The target was an EAL domain-containing protein from Gammaproteobacteria.

Target sequence: MSFCAARKPGALFVRLSQDTLADAALPDWLSDDLKKAKIEPARIVFQVREESAAQQIKEAVALHKALAERGFRFALEGFGVGRDTEQLLNHLKPDFVKIRGALMQGLSADQGKQARVKAMVELARKCKAITIGERVQDANTMAVLWQLGVEFIQGYFVNAPEEVVLG

Starting binder sequence: MNRKFSNRSKKRVFELQKVYPLSEYLEGLREEIEKAMKDYEELAEALVKILRRRGIRVKVSSN

The two are predicted to dock like this:
């Protein structure tokens, strides 16, 4: 029963270059190449910056649809600083949103930032997107993010001295 | 013909990033986290090979 839960491989996030938003061929050839390597597409999450998606919304929506049809997932990066964020989420419907790392700095001692992150989590939940905190560097920040409803993080391992064992 | 043409204009750069469940960190599940890190490394190596064959440069993020 819980083998998958105990051994779930993480998802690898791939930040795309902005010129990739218009690359209609990429979903097909990448899917084919991953199949040959016996890699499940669900292990790959493609991410684009909020600015890039907003500037090329038709291309971003089409790319996400093509990726989703082939089992890939999609993430929006830099979430929470744009003026039309909710509209963007409703059009794009990403699987994940990454909360901008500047909000993580000093989060545990800054109630204003905590309120902003909470509002972002609630907006993401409304649009059925999972939230990720980036540049998370300490345990107090992790505990606060947990209380605010953030489900995933990046950054903590690499910056902690005990974690250099990655070699 | 001397090809000093910059590959910068033709090569896209993708960046690979690792993302982990927050609950595993808070629950002190160090062994599960270390296992996931190894799985990410194996996946990243395979993806780098695929992307490079397609002329895409790959950068692996530290965060």
């Amino acid at each position: 029963m819980s083998f998958c839960a105990a051994r779930k491989p993480g998802a690898l996030f791939v930040r795309l270059s902005q010129d990739t938003l218009a690359d209609a061929a990429l979903p097909d050839w990448l899917s084919d190449d991953l199949k040959k390597a016996k890699i499940e597409p669900a292990r790959i999450v493609f991410q684009v910056r909020e600015e890039s998606a907003a500037q090329q919304i038709k291309e971003a929506v089409a790319l996400h649809k093509a990726l989703a049809e082939r089992g890939f997932r999609f993430a929006l990066e830099g979430f929470g600083v744009g003026r039309d964020t909710e509209q963007l989420l409703n059009h794009l419907k990403p699987d994940f949103v990454k909360i901008r790392g500047a909000l993580m700095q000093g989060l545990s001692a800054d109630q204003g930032k905590q309120a902003r992150v909470k509002a972002m989590v609630e907006l993401a939940r409304k649009c059925k997107a999972i939230t990720i905190g980036e540049r998370v560097q300490d345990a107090n920040t992790m505990a606060v993010l947990w209380q605010l409803g953030v489900e995933f993080i990046q950054g903590y391992f690499v910056n902690a001295p005990e974690e250099v064992v990655l070699g | 013909m001397n090809r000093k043409f910059s590959n910068r204009s033709k090569k896209r750069v993708f960046e690979l990033q690792k993302v982990y469940p927050l609950s595993e960190y808070l629950e002190g599940l160090r062994e599960e986290i270390e296992k996931a890190m190894k799985d990410y490394e194996e996946l990243a190596e395979a993806l780098v090979k695929i992307l490079r064959r397609r002329g895409i440069r790959v950068k692996v993020s530290s965060n």

Every structure and every verdict on binding here came from computation, and none from experiment.

## Step 1: Asn7Pro

The binder mutation Asn7Pro was predicted to be tolerated, with no clear gain or loss. Position 7 lay in a loop, and neither asparagine nor the more rigid proline made lasting contact with the target. The starting design remained the incumbent.

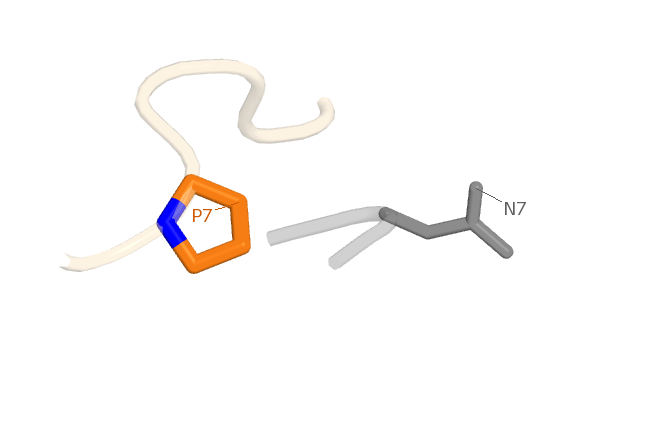
Asn7Pro, with the old binder laid onto the new pose, shows the old side chain in gray and the new in orange; target residues, blue in close-ups, are too distant to appear. The close-ups each come from a single predicted structure, whose polar contacts are dashed; only those that persist from model to model count as bonds in the text.

## Step 2: Leu43Trp

Leu43Trp left computed binding about level. In the binder's second helix, leucine had rested against target Leu12, Ile39, Arg43 and Ile44. The bulkier tryptophan kept only Ile39 and Arg43, while binder Leu47 took up the contact with Ile44, which may have compensated. Binder Arg12 also lost its hydrogen bond to target Thr20. The mutation was not kept.

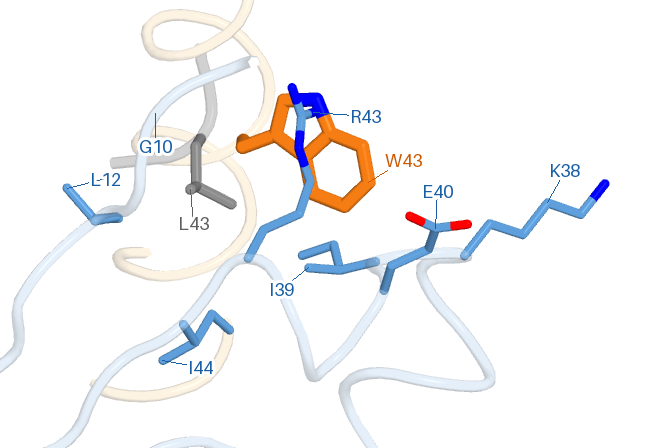
Leu43Trp is shown with target residues including Leu12, Ile39, Arg43 and Ile44.

## Step 3: Tyr20Phe

Tyr20Phe was predicted to be advantageous and gave a new incumbent. This binder loop residue kept its backbone hydrogen bond to target Ile153, and its ring now also lay against target Phe157. Phenylalanine is tyrosine without the hydroxyl, so the less polar ring probably settled more easily on this hydrophobic patch.

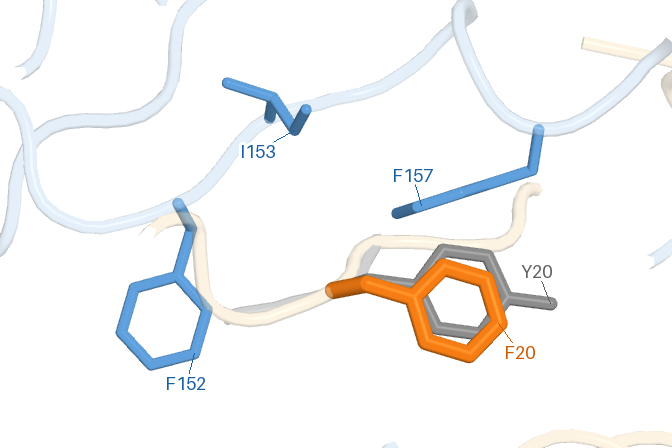
Tyr20Phe is shown beside target Phe152, Ile153 and Phe157.

## Step 4: Asn7Pro

Tried on the new incumbent, Asn7Pro made no appreciable difference to the score. The proline again had no stable partner on the target. A contact appeared elsewhere, between binder Ser23 and target Trp146, without evident benefit, and Asn7 stayed.

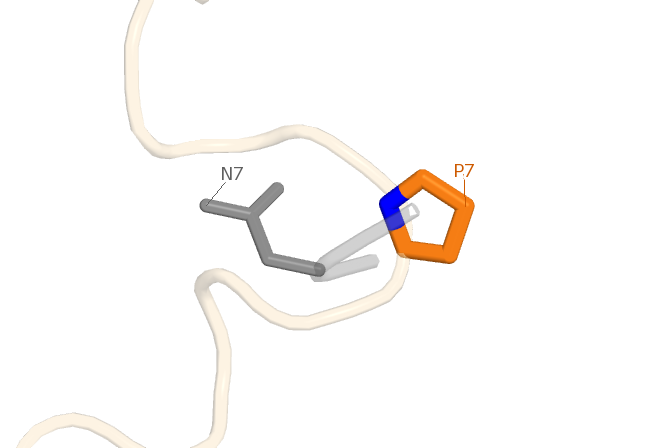
Asn7Pro is shown with the old binder overlaid on the new pose and no target residue near enough to draw.

## Step 5: Phe20Arg, Pro21Phe and Glu45Val

Together, Phe20Arg, Pro21Phe and Glu45Val were predicted to be severely damaging. In the incumbent's loop, Phe20 had touched target Phe157 and Pro21 had touched target Phe152, whereas Glu45 in the second helix had no regular partner. The mutant could not be placed reliably on the target, so its contacts were unknown. Putting a charge on a hydrophobic patch or losing proline's rigidity could have hurt, but no single mutation could be blamed. All were discarded.

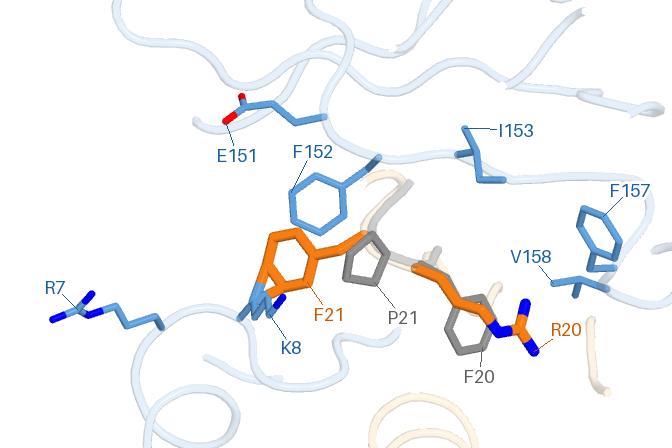
Phe20Arg and Pro21Phe are shown with target residues including Phe152, Ile153, Phe157 and Val158.

## Step 6: Leu26Glu, Glu41Ser and Ile50Arg

Computed binding went down sharply with Leu26Glu, Glu41Ser and Ile50Arg. In the binder's first helix, Leu26 had covered target Met142 and Trp146; glutamate still met Trp146 and hydrogen-bonded to it, but let go of Met142. In the second helix, Ile50 had sat against target Asp33 and Leu34, while arginine only grazed Asp33, Lys36 and Ala37.

Binder position 41 had no lasting contact in either form, and binder Arg12 lost its hydrogen bond to target Thr20. Replacing hydrophobic interface residues with charged ones was the likely cost, though the effects were not separated. The incumbent stood.

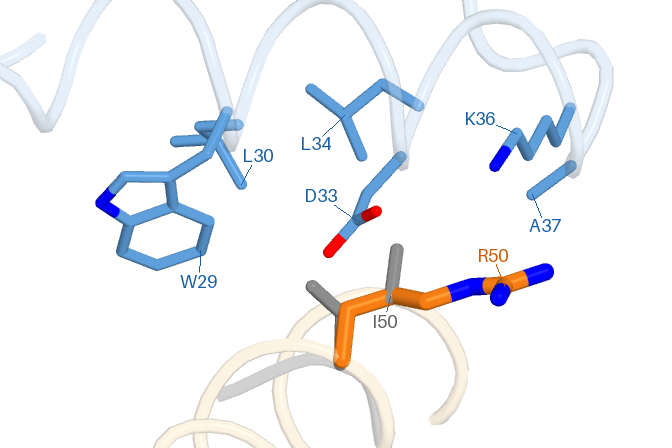
Ile50Arg is shown facing target Trp29, Leu30, Asp33, Leu34, Lys36 and Ala37.

## Step 7: Glu15Trp, Leu16Phe and Tyr40Phe

The variant with Glu15Trp, Leu16Phe and Tyr40Phe was far inferior by the score and was dropped. On the binder's strand, Glu15 had held target Arg15 through both a backbone hydrogen bond and a salt bridge, and Leu16 had nestled against target Leu12 and Val14. Tyr40, in the second helix, had also reached target Leu12. No trustworthy pose emerged for the mutant. Tryptophan cannot form the salt bridge, and larger rings may have crowded the paired strands, but neither explanation was tested alone.

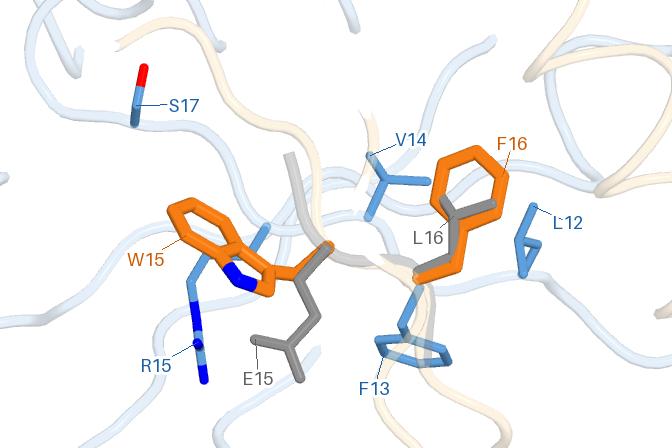
Glu15Trp and Leu16Phe are shown along target Leu12, Phe13, Val14, Arg15 and Ser17.

## Step 8: Glu27Leu

With Glu27Leu, the binder was predicted to bind more tightly, and it became the incumbent. Neither residue at this first-helix position touched the target consistently. Nearby, binder Leu26 gained a contact with target Leu166, while binder Phe20 lost its contact with target Phe157. These shifts did not clearly explain the gain, although removing a charge beside a hydrophobic patch may have helped.

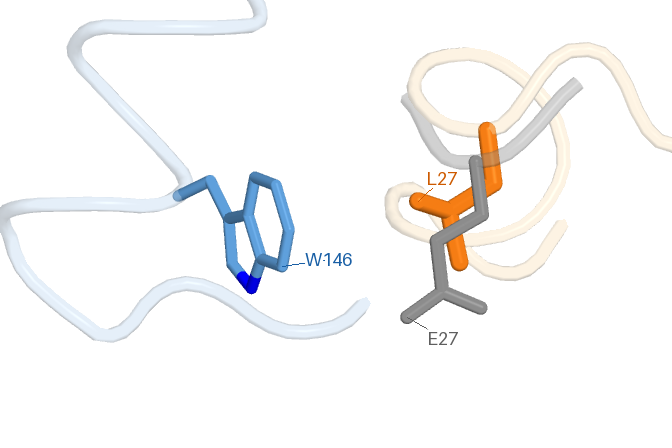
Glu27Leu is shown near target Trp146.

## Step 9: Gln17Phe, Pro21Leu and Leu26Tyr

A design carrying Gln17Phe, Pro21Leu and Leu26Tyr was predicted to bind much more weakly. On the binder's strand, Gln17 had hydrogen-bonded to target Gln47, Lys98 and Gln154. Phenylalanine kept the backbone bond to target Phe13 and leaned on Arg15 and Gln47, but could not replace those polar links.

Binder Leu21 kept target Phe152 and added Phe13, Ile132 and a backbone bond to Pro9. Binder Tyr26 also met Pro9, abandoning target Met142, Trp146 and Leu166, which suggested that the first helix had shifted. The new contacts apparently did not make up for the old, and the set was rejected.

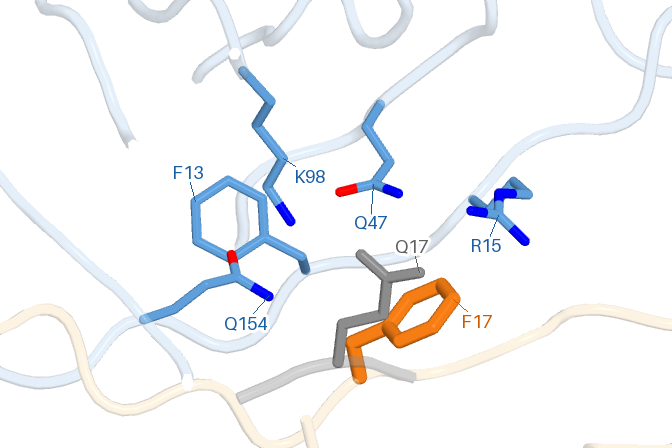
Gln17Phe is shown among target Phe13, Arg15, Gln47, Lys98 and Gln154.

## Step 10: Arg8Lys, Tyr25Val and Leu26Ala

Arg8Lys, Tyr25Val and Leu26Ala sent computed binding up, and all were carried forward. Binder loop position 8 remained without a steady partner. In the first helix, Val25 kept tyrosine's contacts with target Met142, Ile153 and Val158, gave up a hydrogen bond to the Val158 backbone, and added Phe157. Binder Ala26 still reached target Met142 and Trp146, though not Leu166.

Elsewhere, binder Lys18 gained a backbone hydrogen bond to target Gln154, and binder Val19 and Leu22 picked up target Gln154 and Val150, respectively. Binder Ala44 lost touch with target Leu12. Smaller side chains may have let the helix and loop seat more closely, but the credit belonged to the group.

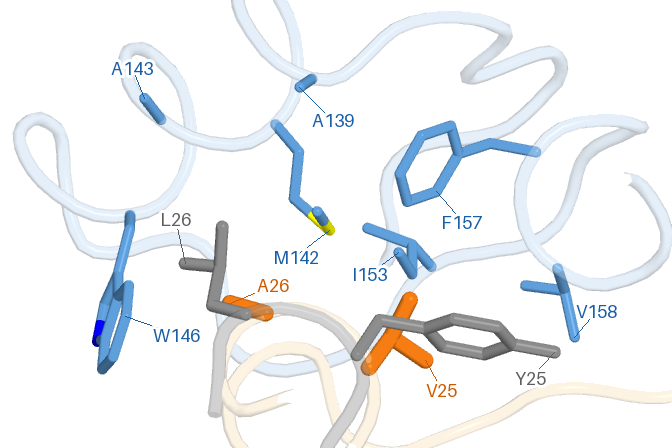
Tyr25Val and Leu26Ala are shown with target residues including Met142, Trp146, Ile153, Phe157 and Val158.

## Step 11: Asn7Pro

In this background, Asn7Pro was once more predicted to be neutral. Neither residue engaged the target, so stiffening this part of the binder's loop seemed to offer nothing. The incumbent was unchanged.

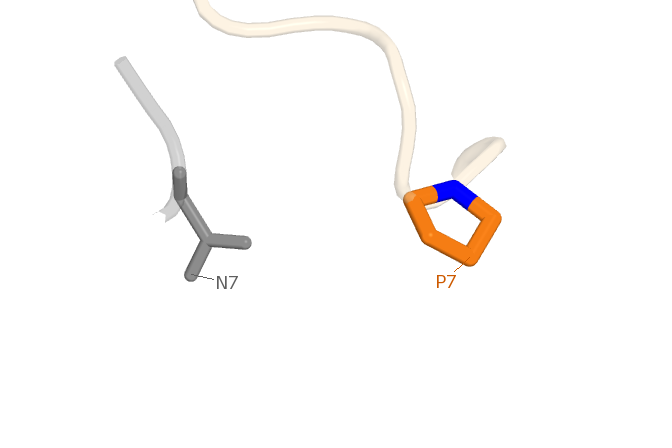
Asn7Pro is shown with the old binder superposed on the new pose, too far from the target for any of its residues to be drawn.

## Step 12: Gln17Glu

Gln17Glu was neither superior nor inferior by the score, and was not adopted. Glutamate preserved the strand's backbone bond to target Phe13, hydrogen-bonded to target Gln47 and Gln154, and formed salt bridges with target Arg15 and Lys98. It also came close to the like charge of target Glu77. That repulsion, with the cost of stripping water from a charged group, may have cancelled the new attractions.

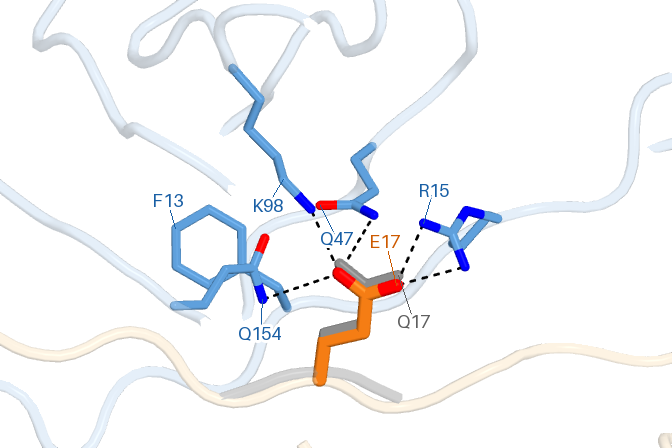
Gln17Glu is shown with target Phe13, Arg15, Gln47, Lys98 and Gln154.

## Step 13: Ser6Ile, Asn7Pro and Gln17Glu

The combination of Ser6Ile, Asn7Pro and Gln17Glu was predicted to be tolerated but did not displace the incumbent. Binder loop positions 6 and 7 made no persistent target contact before or after. Glu17 repeated its salt bridges to target Arg15 and Lys98 and its approach to Glu77, presumably striking the same balance.

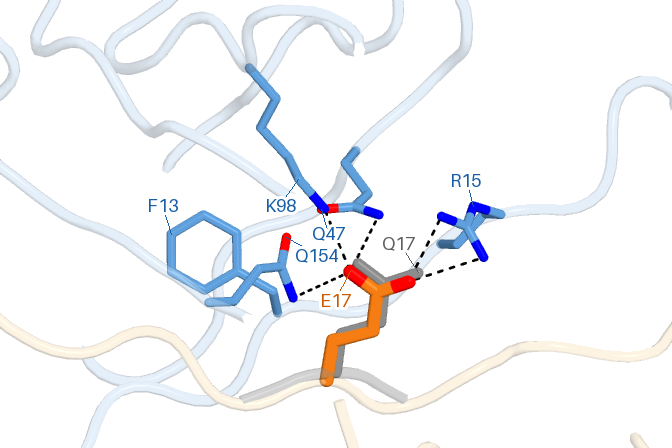
Gln17Glu, from the combined variant, is shown amid target Phe13, Arg15, Gln47, Lys98 and Gln154.

## Step 14: Val25Tyr, Arg54Met and Asn63Met

Val25Tyr, Arg54Met and Asn63Met drove computed binding far down and were discarded. Binder Tyr25 regained its hydrogen bond to the backbone of target Val158 but lost Phe157. In the second helix, Met54 touched target Trp29 and Leu30, without arginine's salt bridge to Asp33. At the binder's C-terminus, Asn63 had lain against target Gly155 and made a backbone bond to Tyr156, whereas methionine merely brushed Asn159. Binder Lys18 also lost its bond to target Gln154. With several sites disturbed at once, the loss could not be assigned to any one.

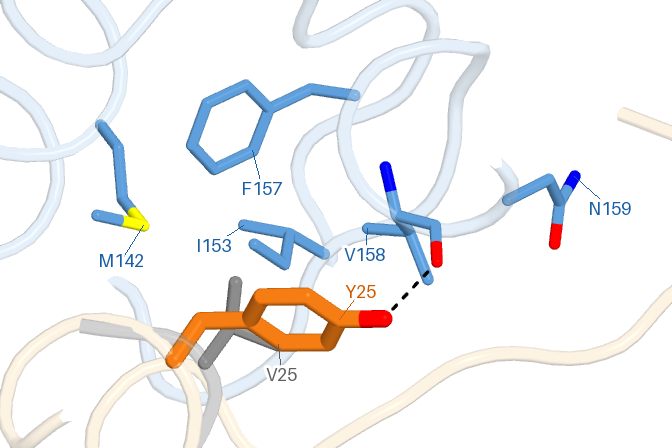
Val25Tyr is shown against target Met142, Ile153, Phe157, Val158 and Asn159.

## Step 15: Arg12Met

On its own, Arg12Met was predicted to be highly damaging. From a binder loop, arginine had lain against target Asp19, hydrogen-bonded to Thr20 and formed a salt bridge with Asp23. Methionine offered only nonpolar contact with target Thr20 and Leu26. Binder Phe14 also lost touch with target Thr20, and binder Lys18 lost its bond to target Gln154. This acidic patch appeared to need a positively charged hydrogen-bond donor, and Arg12 was retained.

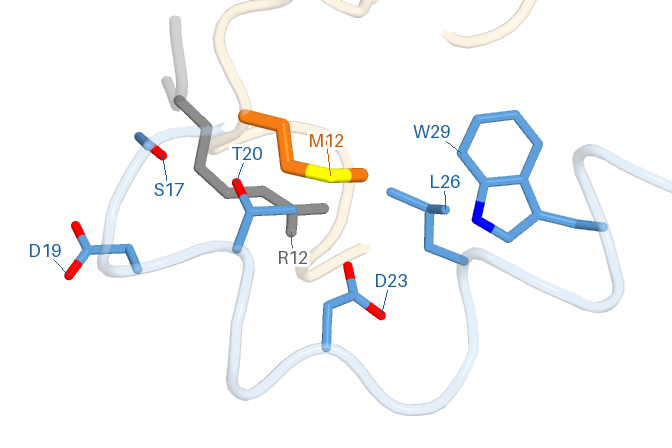
Arg12Met is shown with target Ser17, Asp19, Thr20, Asp23, Leu26 and Trp29.

## Step 16: Arg54Phe

Computed binding held roughly steady with Arg54Phe, so the incumbent stayed. The ring lay against target Trp29 and Asp33, and the neighbouring binder Arg53 took over the salt bridge to Asp33, which may explain why this arginine was replaceable. The bond from binder Lys18 to target Gln154 disappeared here too, suggesting that its loss alone did not account for the declines in steps 14 and 15.

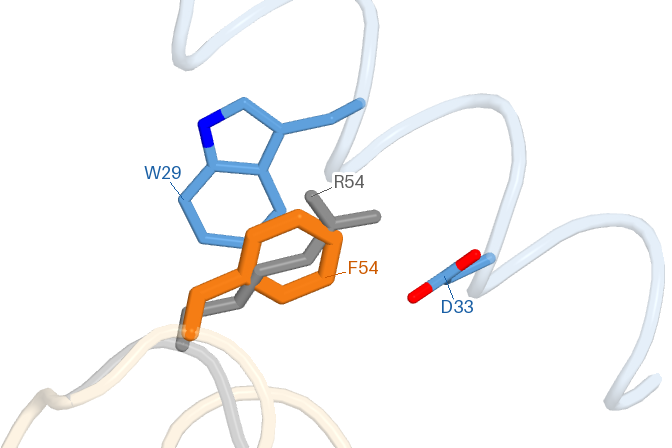
Arg54Phe is shown next to target Trp29 and Asp33.

## The final design and what the predictions favored

The best design was the incumbent from step 10, carrying Arg8Lys, Tyr20Phe, Tyr25Val, Leu26Ala and Glu27Leu. It was predicted to bind far more tightly than the start, with a confidently modelled interface.

Final binder sequence: MNRKFSNKSKKRVFELQKVFPLSEVALGLREEIEKAMKDYEELAEALVKILRRRGIRVKVSSN

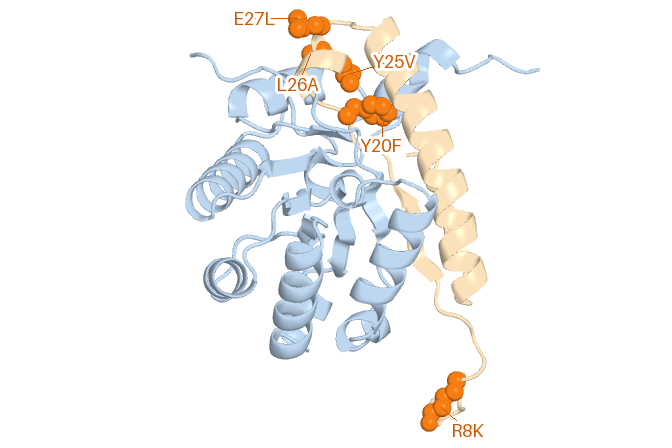
The whole final complex shows the target in pale blue and the binder in pale orange, with side chains that differ from the start as orange spheres.

The predictions favored a binder strand paired with the backbone of target Phe13 and Arg15. Along it, binder Phe14 and Leu16 supplied hydrophobic contact, Glu15 met the charge of target Arg15, and either glutamine or glutamate at position 17 suited the polar site around target Lys98 and Gln154. Just before the strand, binder Arg12, facing target Asp19, Thr20 and Asp23, was the clearest single requirement.

Over target Met142, Trp146, Phe152, Ile153 and Val158, the models preferred nonpolar binder residues: Val19, Phe20, Pro21 and Leu22, the compact pair Val25 and Ala26, and Leu27, which reached Trp146 in the final model. In the second helix, binder Leu43, Leu47 and Ile50 provided further hydrophobic contact and an arginine paired with target Asp33, while binder Asn63 tied the chain's end to target Tyr156.

The predictions argued against removing the charge of binder Arg12. Less certainly, since these mutations came in groups, they disfavored charges at binder positions 20, 26 and 50 and large aromatic residues at 15 to 17. Extra bulk at position 43 and the mutations at loop positions 6 and 7 brought no computed gain.